Designing a minibinder against a bacterial hemerythrin-like domain-containing protein

Target, a hemerythrin-like domain-containing protein: MPKSAREALEGEHERLRAAVSRLREALSGADGRSPEIAEALSRLADELFQHEASEAWRVLAGARFEGEHLSLRSLARDLRTVWDDPQAYPFPHAARLAMTLADGVSAHLDLEAAELLR

Starting binder: KEEAKLDLKYARKFAKETKRMAKKLGDEEILEELEKIEEKFEEIEEEIEEVDDEDEKKLIEIKYKIFLLHQQAVQFMLELKAQMQ

Predicted complex (target, then binder):
Amino acid sequence: MPKSAREALEGEHERLRAAVSRLREALSGADGRSPEIAEALSRLADELFQHEASEAWRVLAGARFEGEHLSLRSLARDLRTVWDDPQAYPFPHAARLAMTLADGVSAHLDLEAAELLR
Amino acid sequence: KEEAKLDLKYARKFAKETKRMAKKLGDEEILEELEKIEEKFEEIEEEIEEVDDEDEKKLIEIKYKIFLLHQQAVQFMLELKAQMQ
Repeated sequence: MPKSAREALEGEHERLRAAVSRLREALSGADGRSPEIAEALSRLADELFQHEASEAWRVLAGARFEGEHLSLRSLARDLRTVWDDPQAYPFPHAARLAMTLADGVSAHLDLEAAELLR
Repeated sequence: KEEAKLDLKYARKFAKETKRMAKKLGDEEILEELEKIEEKFEEIEEEIEEVDDEDEKKLIEIKYKIFLLHQQAVQFMLELKAQMQ
């Protein structure tokens, strides 16, 4: 059990950064949809859901990050729709959206750490 | 459609906060970039009002457009916070 909300948030950040890294690695050099990318997207979405649900960020800063968390979850859900419709979203387009999500999660973690973790 | 409006609301609030920080620190280059972002938010607001509620693909594209601009503002805030140290 983490000793504080800060320690809980640090753990969430470690898992989220690992999920982002896995997604970036799976996307690197890829030329099409693959099970590896789908698994990495699913894991990132799961970690985002757990991060929003954990309350650690709310204990530390109230509603400060509520909007970003809602946006990240909404976009992760949208990306599933994108990934499940290759006719509407050819792989290059879907891959750009996936990388955009990865970059945004990374930026969010950097901001959250700067404000709440130093 | 409602999610896009909410995303825009939060992104605009964050951009305004970042703009206030840039003014406080006297960073005119970042301030100018944030004003450009605010102009794009105004264009997106009009785009949201005109989009067909059933056009899921267009709505997703609008939400990602807002997200990209929001994240540009986040990067500017991180840069400004680094200047304070």

All structures and binding outcomes described here are computed predictions, not measurements.

Design 1. The starting binder receives E to A at position 56, K to V at 57, I to K at 60 and Y to A at 64. On the target, these residues respectively graze T81, engage A88 and Y89, rest against D78 and T81, and nestle among L75, L97 and T100. The modelled interface deteriorates sharply, leaving no reliable pose. Losing the binder's large Y64 ring is a plausible cause, though not an isolated one.

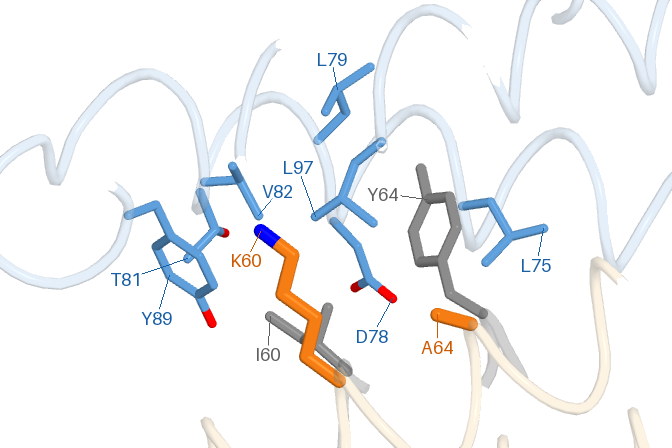
I to K at position 60 and Y to A at 64, overlaid on the earlier pose, with old side chains gray, new ones orange and target residues, including L75, D78 and L97, blue. The close-ups each come from a single predicted structure, whose polar contacts are dashed; some don't hold up in repeat predictions, and the text doesn't count them.

Design 2. F to L at position 14 shrinks a side chain lying against target L111. Predicted binding is essentially unchanged. The leucine only brushes target R64, E68 and L111, while binder M77 reaches L111, perhaps compensating. The starting binder remains the current lead.

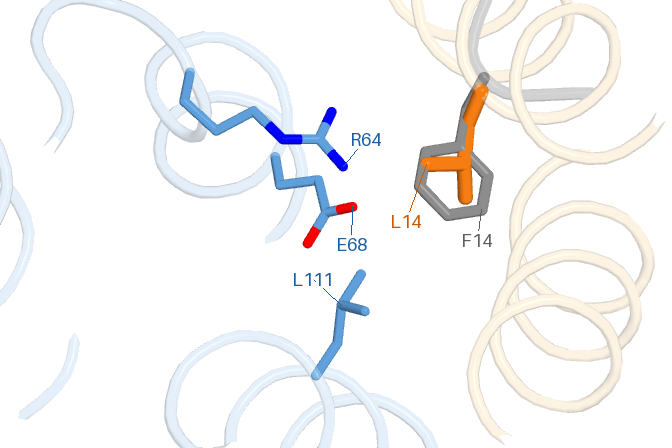
F to L at position 14, beside target R64, E68 and L111.

Design 3. F to L at position 67 replaces a ring surrounded by target L72, L75, T100 and G104. The modelled interface improves, and this becomes the current lead. Leucine trades target L72 for L101, which binder Y64 now also touches, suggesting that in this context the smaller residue lets the helix settle differently.

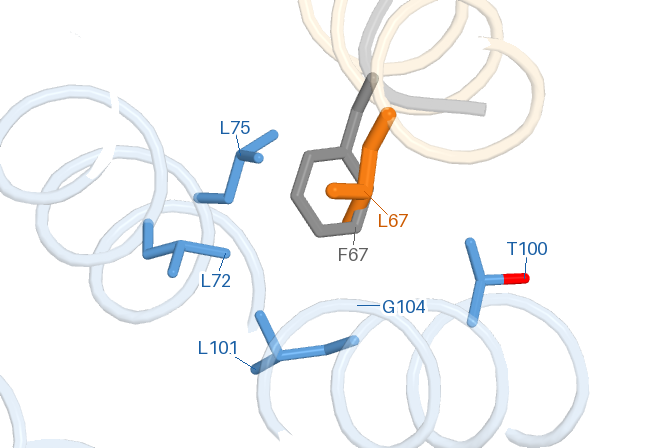
F to L at position 67, among target L72, L75, T100, L101 and G104.

Design 4. The mutations are E to D at position 3, Y to I at 10, K to A at 57 and E to Q at 61. The old residues respectively meet target R77 (a salt bridge), E68, A88 with Y89, and H93. The design roughly matches the current lead in silico and is set aside. Binder I10 lies against target G67 and E68, while the other new residues make only glancing contact. The contacts do not explain this tolerance.

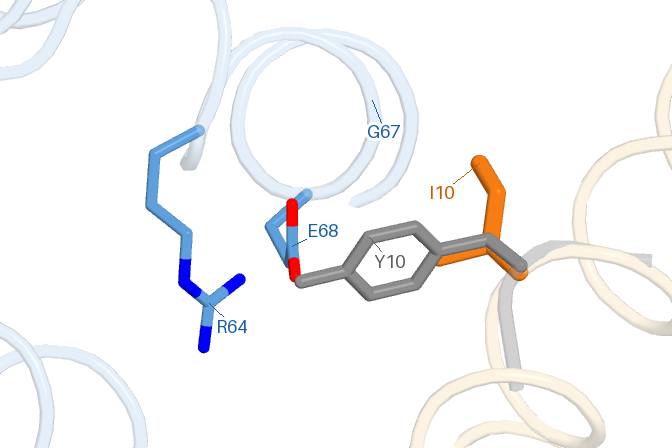
Y to I at position 10, near target R64, G67 and E68.

Design 5. This design combines D to L at position 7, K to M at 19, K to R at 63 and L back to F at 67. Beforehand, binder D7 hydrogen-bonds to target S71, K19 has no steady partner, K63 engages target S74 and D78 near the like-charged R77, and L67 sits by target L75 and T100. The combination is expected to enhance affinity and becomes the current lead. Binder L7 covers target L70, S71 and S74, and binder L6 and Y10 also reach L70. R63 keeps the salt bridge to target D78, F67 regains target L72, and M19 stays unengaged. Better burial of target L70 may help, but no single mutation can be credited.

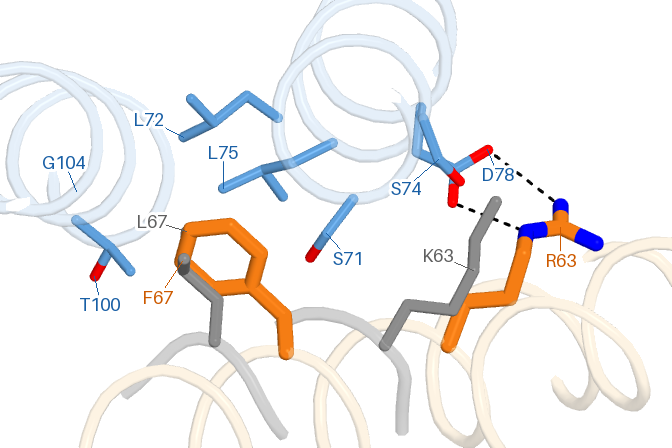
L to F at position 67 and K to R at 63, with target S71, L72, L75 and D78.

Design 6. E to R at position 3 reverses the charge of a residue that hydrogen-bonds to target S74 and pairs with R77. The mutation is expected to reduce affinity greatly. Arginine finds no stable partner, and farther away binder H70 loses target E68. Replacing attraction to target R77 with repulsion is the likely cause.

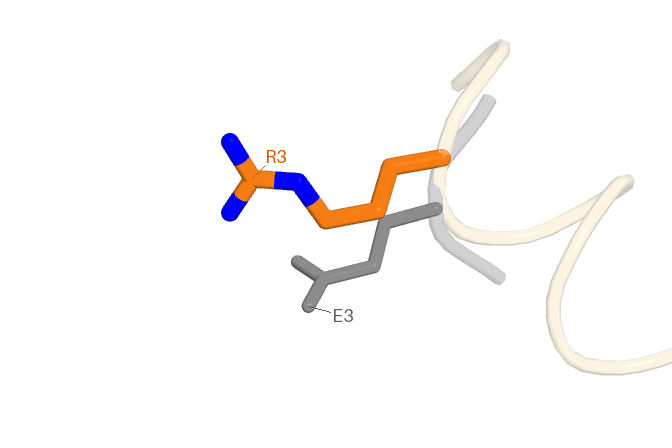
E to R at position 3, with the old binder overlaid on the new pose.

Design 7. H to N at position 70 alters a residue that both leans on and hydrogen-bonds to target E68. The modelled interface holds steady, and the current lead stays. Asparagine preserves the hydrogen bond, which may matter more than the ring.

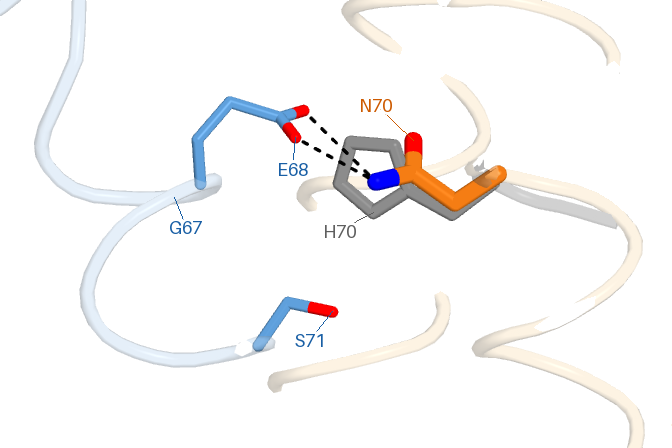
H to N at position 70, beside target G67, E68 and S71.

Design 8. L to M at position 6 accompanies R to F at 63, F to W at 67 and Q to D at 85. The originals respectively touch target L70, pair with D78, fill the L72 and L75 pocket, and graze R118. The design underperforms badly in silico. Both new rings contact the target, but the D78 salt bridge disappears and binder positions 6 and 7 disengage. Added bulk may push the first helix away.

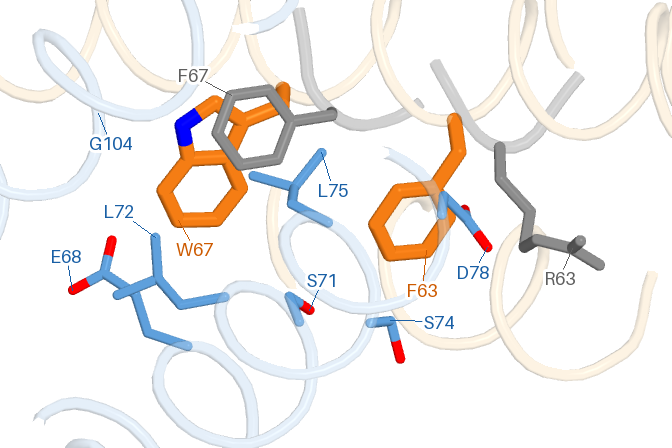
F to W at position 67 and R to F at 63, with target S71, L72, L75 and D78.

Design 9. K to M at position 57 removes the charge from a residue resting on target Y89. Expected affinity is about the same, so the mutation is not kept. Methionine maintains the contact, presumably standing in for lysine's hydrocarbon stem.

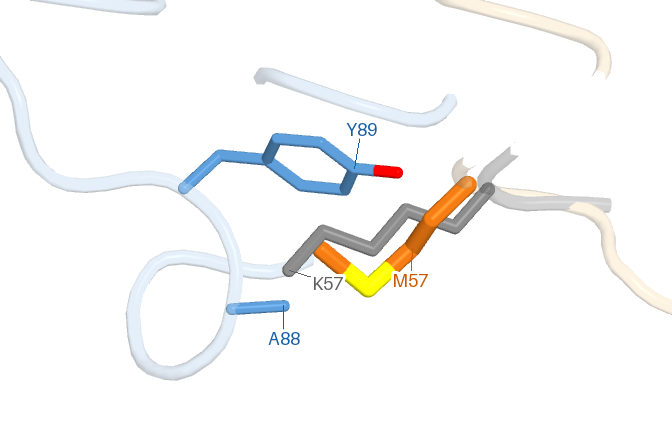
K to M at position 57, near target A88 and Y89.

Design 10. K to E at position 57 puts an acid at the same contact with target Y89. In silico, the design is level with the current lead, which stays. Glutamate merely skims target A88 and Y89, suggesting that this loop contact contributes little.

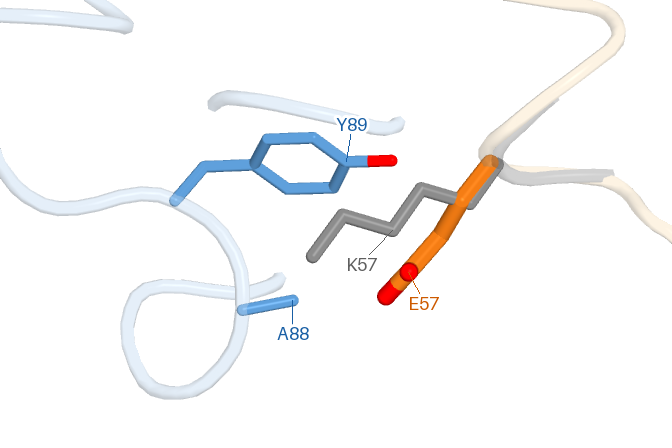
K to E at position 57, near target A88 and Y89.

Design 11. K to D at position 81 replaces a residue that touches target L111 and forms a salt bridge with E115. Predicted binding scarcely moves, and lysine is retained. Aspartate pairs with target R118 instead, so one salt bridge probably substitutes for the other.

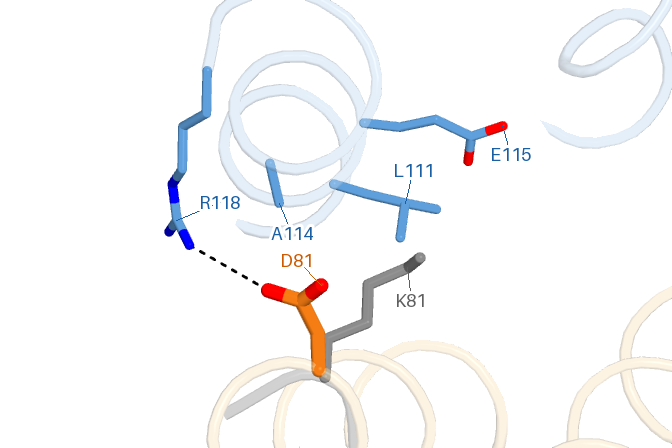
K to D at position 81, with target L111, E115 and R118.

Design 12. The mutations are I to L at position 60, R to Q at 63, F to L at 67 and Q to R at 71. On the target, the old residues respectively touch D78 and T81, pair with D78, occupy the L72 and L75 pocket, and brush G104 and A107. The modelled interface deteriorates markedly. Although R71 meets target D103 and G104, Q63 lacks the salt bridge and L67 misses target L72 and T100. These losses may compound each other.

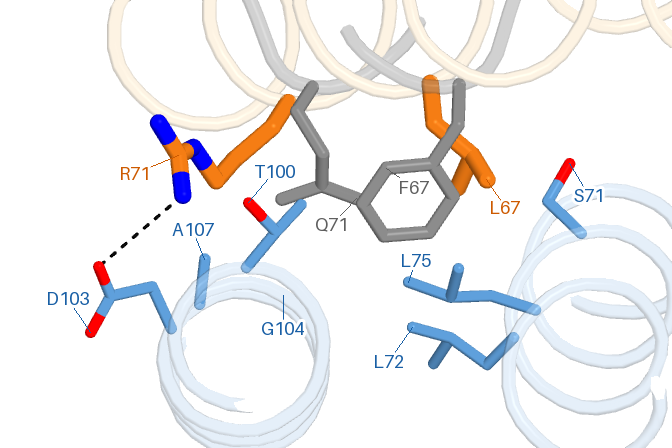
F to L at position 67 and Q to R at 71, with target L72, L75, D103 and G104.

Design 13. Y to E at position 64 joins F to L at 67, L to H at 68 and L to V at 78. The first three originals gather around target T100, to which Y64 hydrogen-bonds, while L78 covers target A107, D110 and L111. A large drop in affinity is predicted. E64 pairs with target R96, but E64, L67 and H68 all lack contact with T100, and V78 loses target A107. The new salt bridge apparently cannot repay the lost packing.

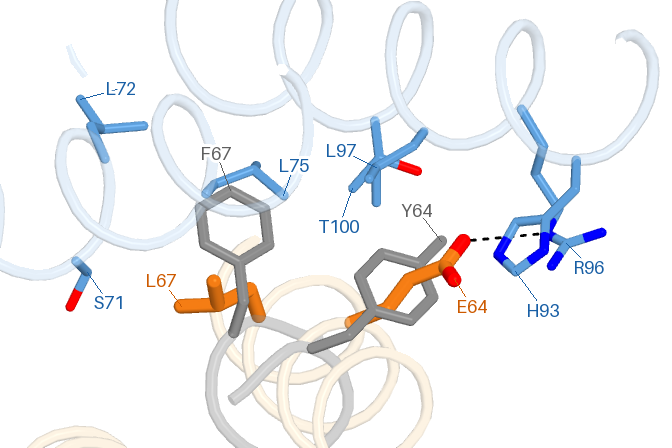
Y to E at position 64 and F to L at 67, with target L75, R96, L97 and T100.

Design 14. Y to N at position 10 removes a ring lying across target G67 and L70. The design performs comparably in silico and is not adopted. Asparagine keeps only target G67, so the ring seems dispensable, perhaps because binder L6 and L7 still cover L70.

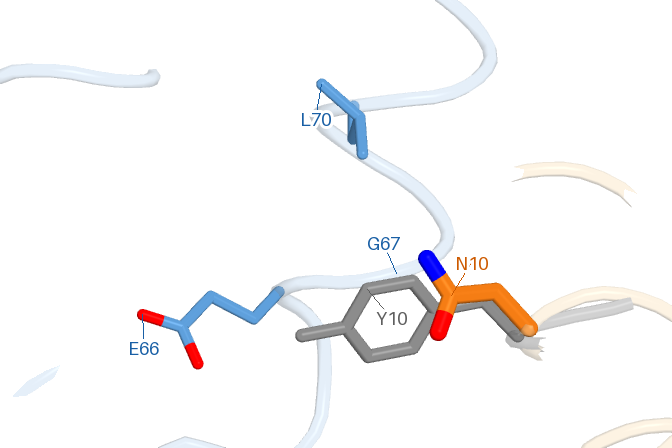
Y to N at position 10, near target E66, G67 and L70.

Design 15. This design carries L to I at position 6, Y to F at 10, F to Q at 14 and F to L at 67. The first two originals share target L70, F14 spans target E68 and L111, and F67 fills its pocket. It severely underperforms the current lead in silico. With no dependable pose, contacts cannot explain why, though disturbing several hydrophobic residues together may be too much.

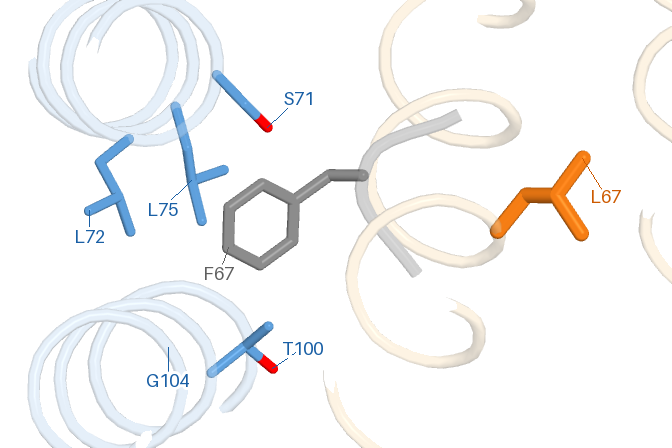
F to L at position 67, overlaid on the earlier pose beside target L72, L75 and T100.

Design 16. E to F at position 3 comes with L to Y at 7, I to H at 60 and L to D at 78. The old residues' target partners include R77, L70, T81 and L111, respectively. The modelled interface deteriorates drastically, and the binder cannot be placed with confidence. Losing the pairing with target R77 and putting an acid near target D110 are both plausible contributors.

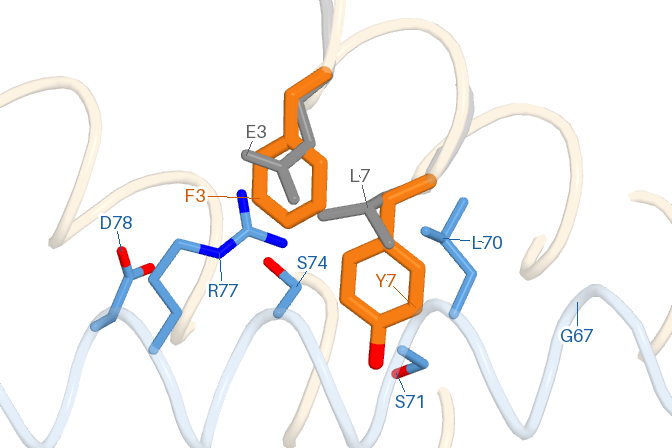
E to F at position 3 and L to Y at 7, overlaid on the earlier pose beside target L70, S74 and R77.

Design 5 is the best overall and far outperforms the start in silico, with a confidently predicted interface. Its net mutations are D to L at position 7, K to M at 19 and K to R at 63.

Final binder: KEEAKLLLKYARKFAKETMRMAKKLGDEEILEELEKIEEKFEEIEEEIEEVDDEDEKKLIEIRYKIFLLHQQAVQFMLELKAQMQ

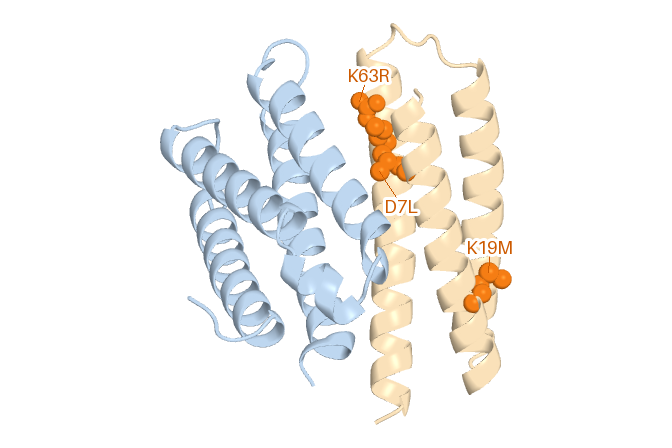
The final complex, with the target pale blue, the binder pale orange and side chains that differ from the start as orange spheres.

The predictions favor a hydrophobic face on the binder's third helix: Y64 against target L97 and T100, F67 against target L72 and L75, and L78 against target A107 and L111. Leucine at 67 helps in the starting context, but later appears only in combinations that fare poorly. On the first helix, the favored design places leucines 6 and 7 over target L70. Around this core, the models favor an acid at binder position 3 for target R77, a base at 63 for target D78, and a hydrogen-bond donor at 70 for target E68.

Binder positions 10, 14, 57 and 81 tolerate the single mutations tried. The clearest thing to avoid is a positive charge at position 3. Combined mutations also caution, less directly, against removing the ring at 64, neutralizing 63, enlarging 67, putting an acid at 78 or trimming several hydrophobic contacts at once.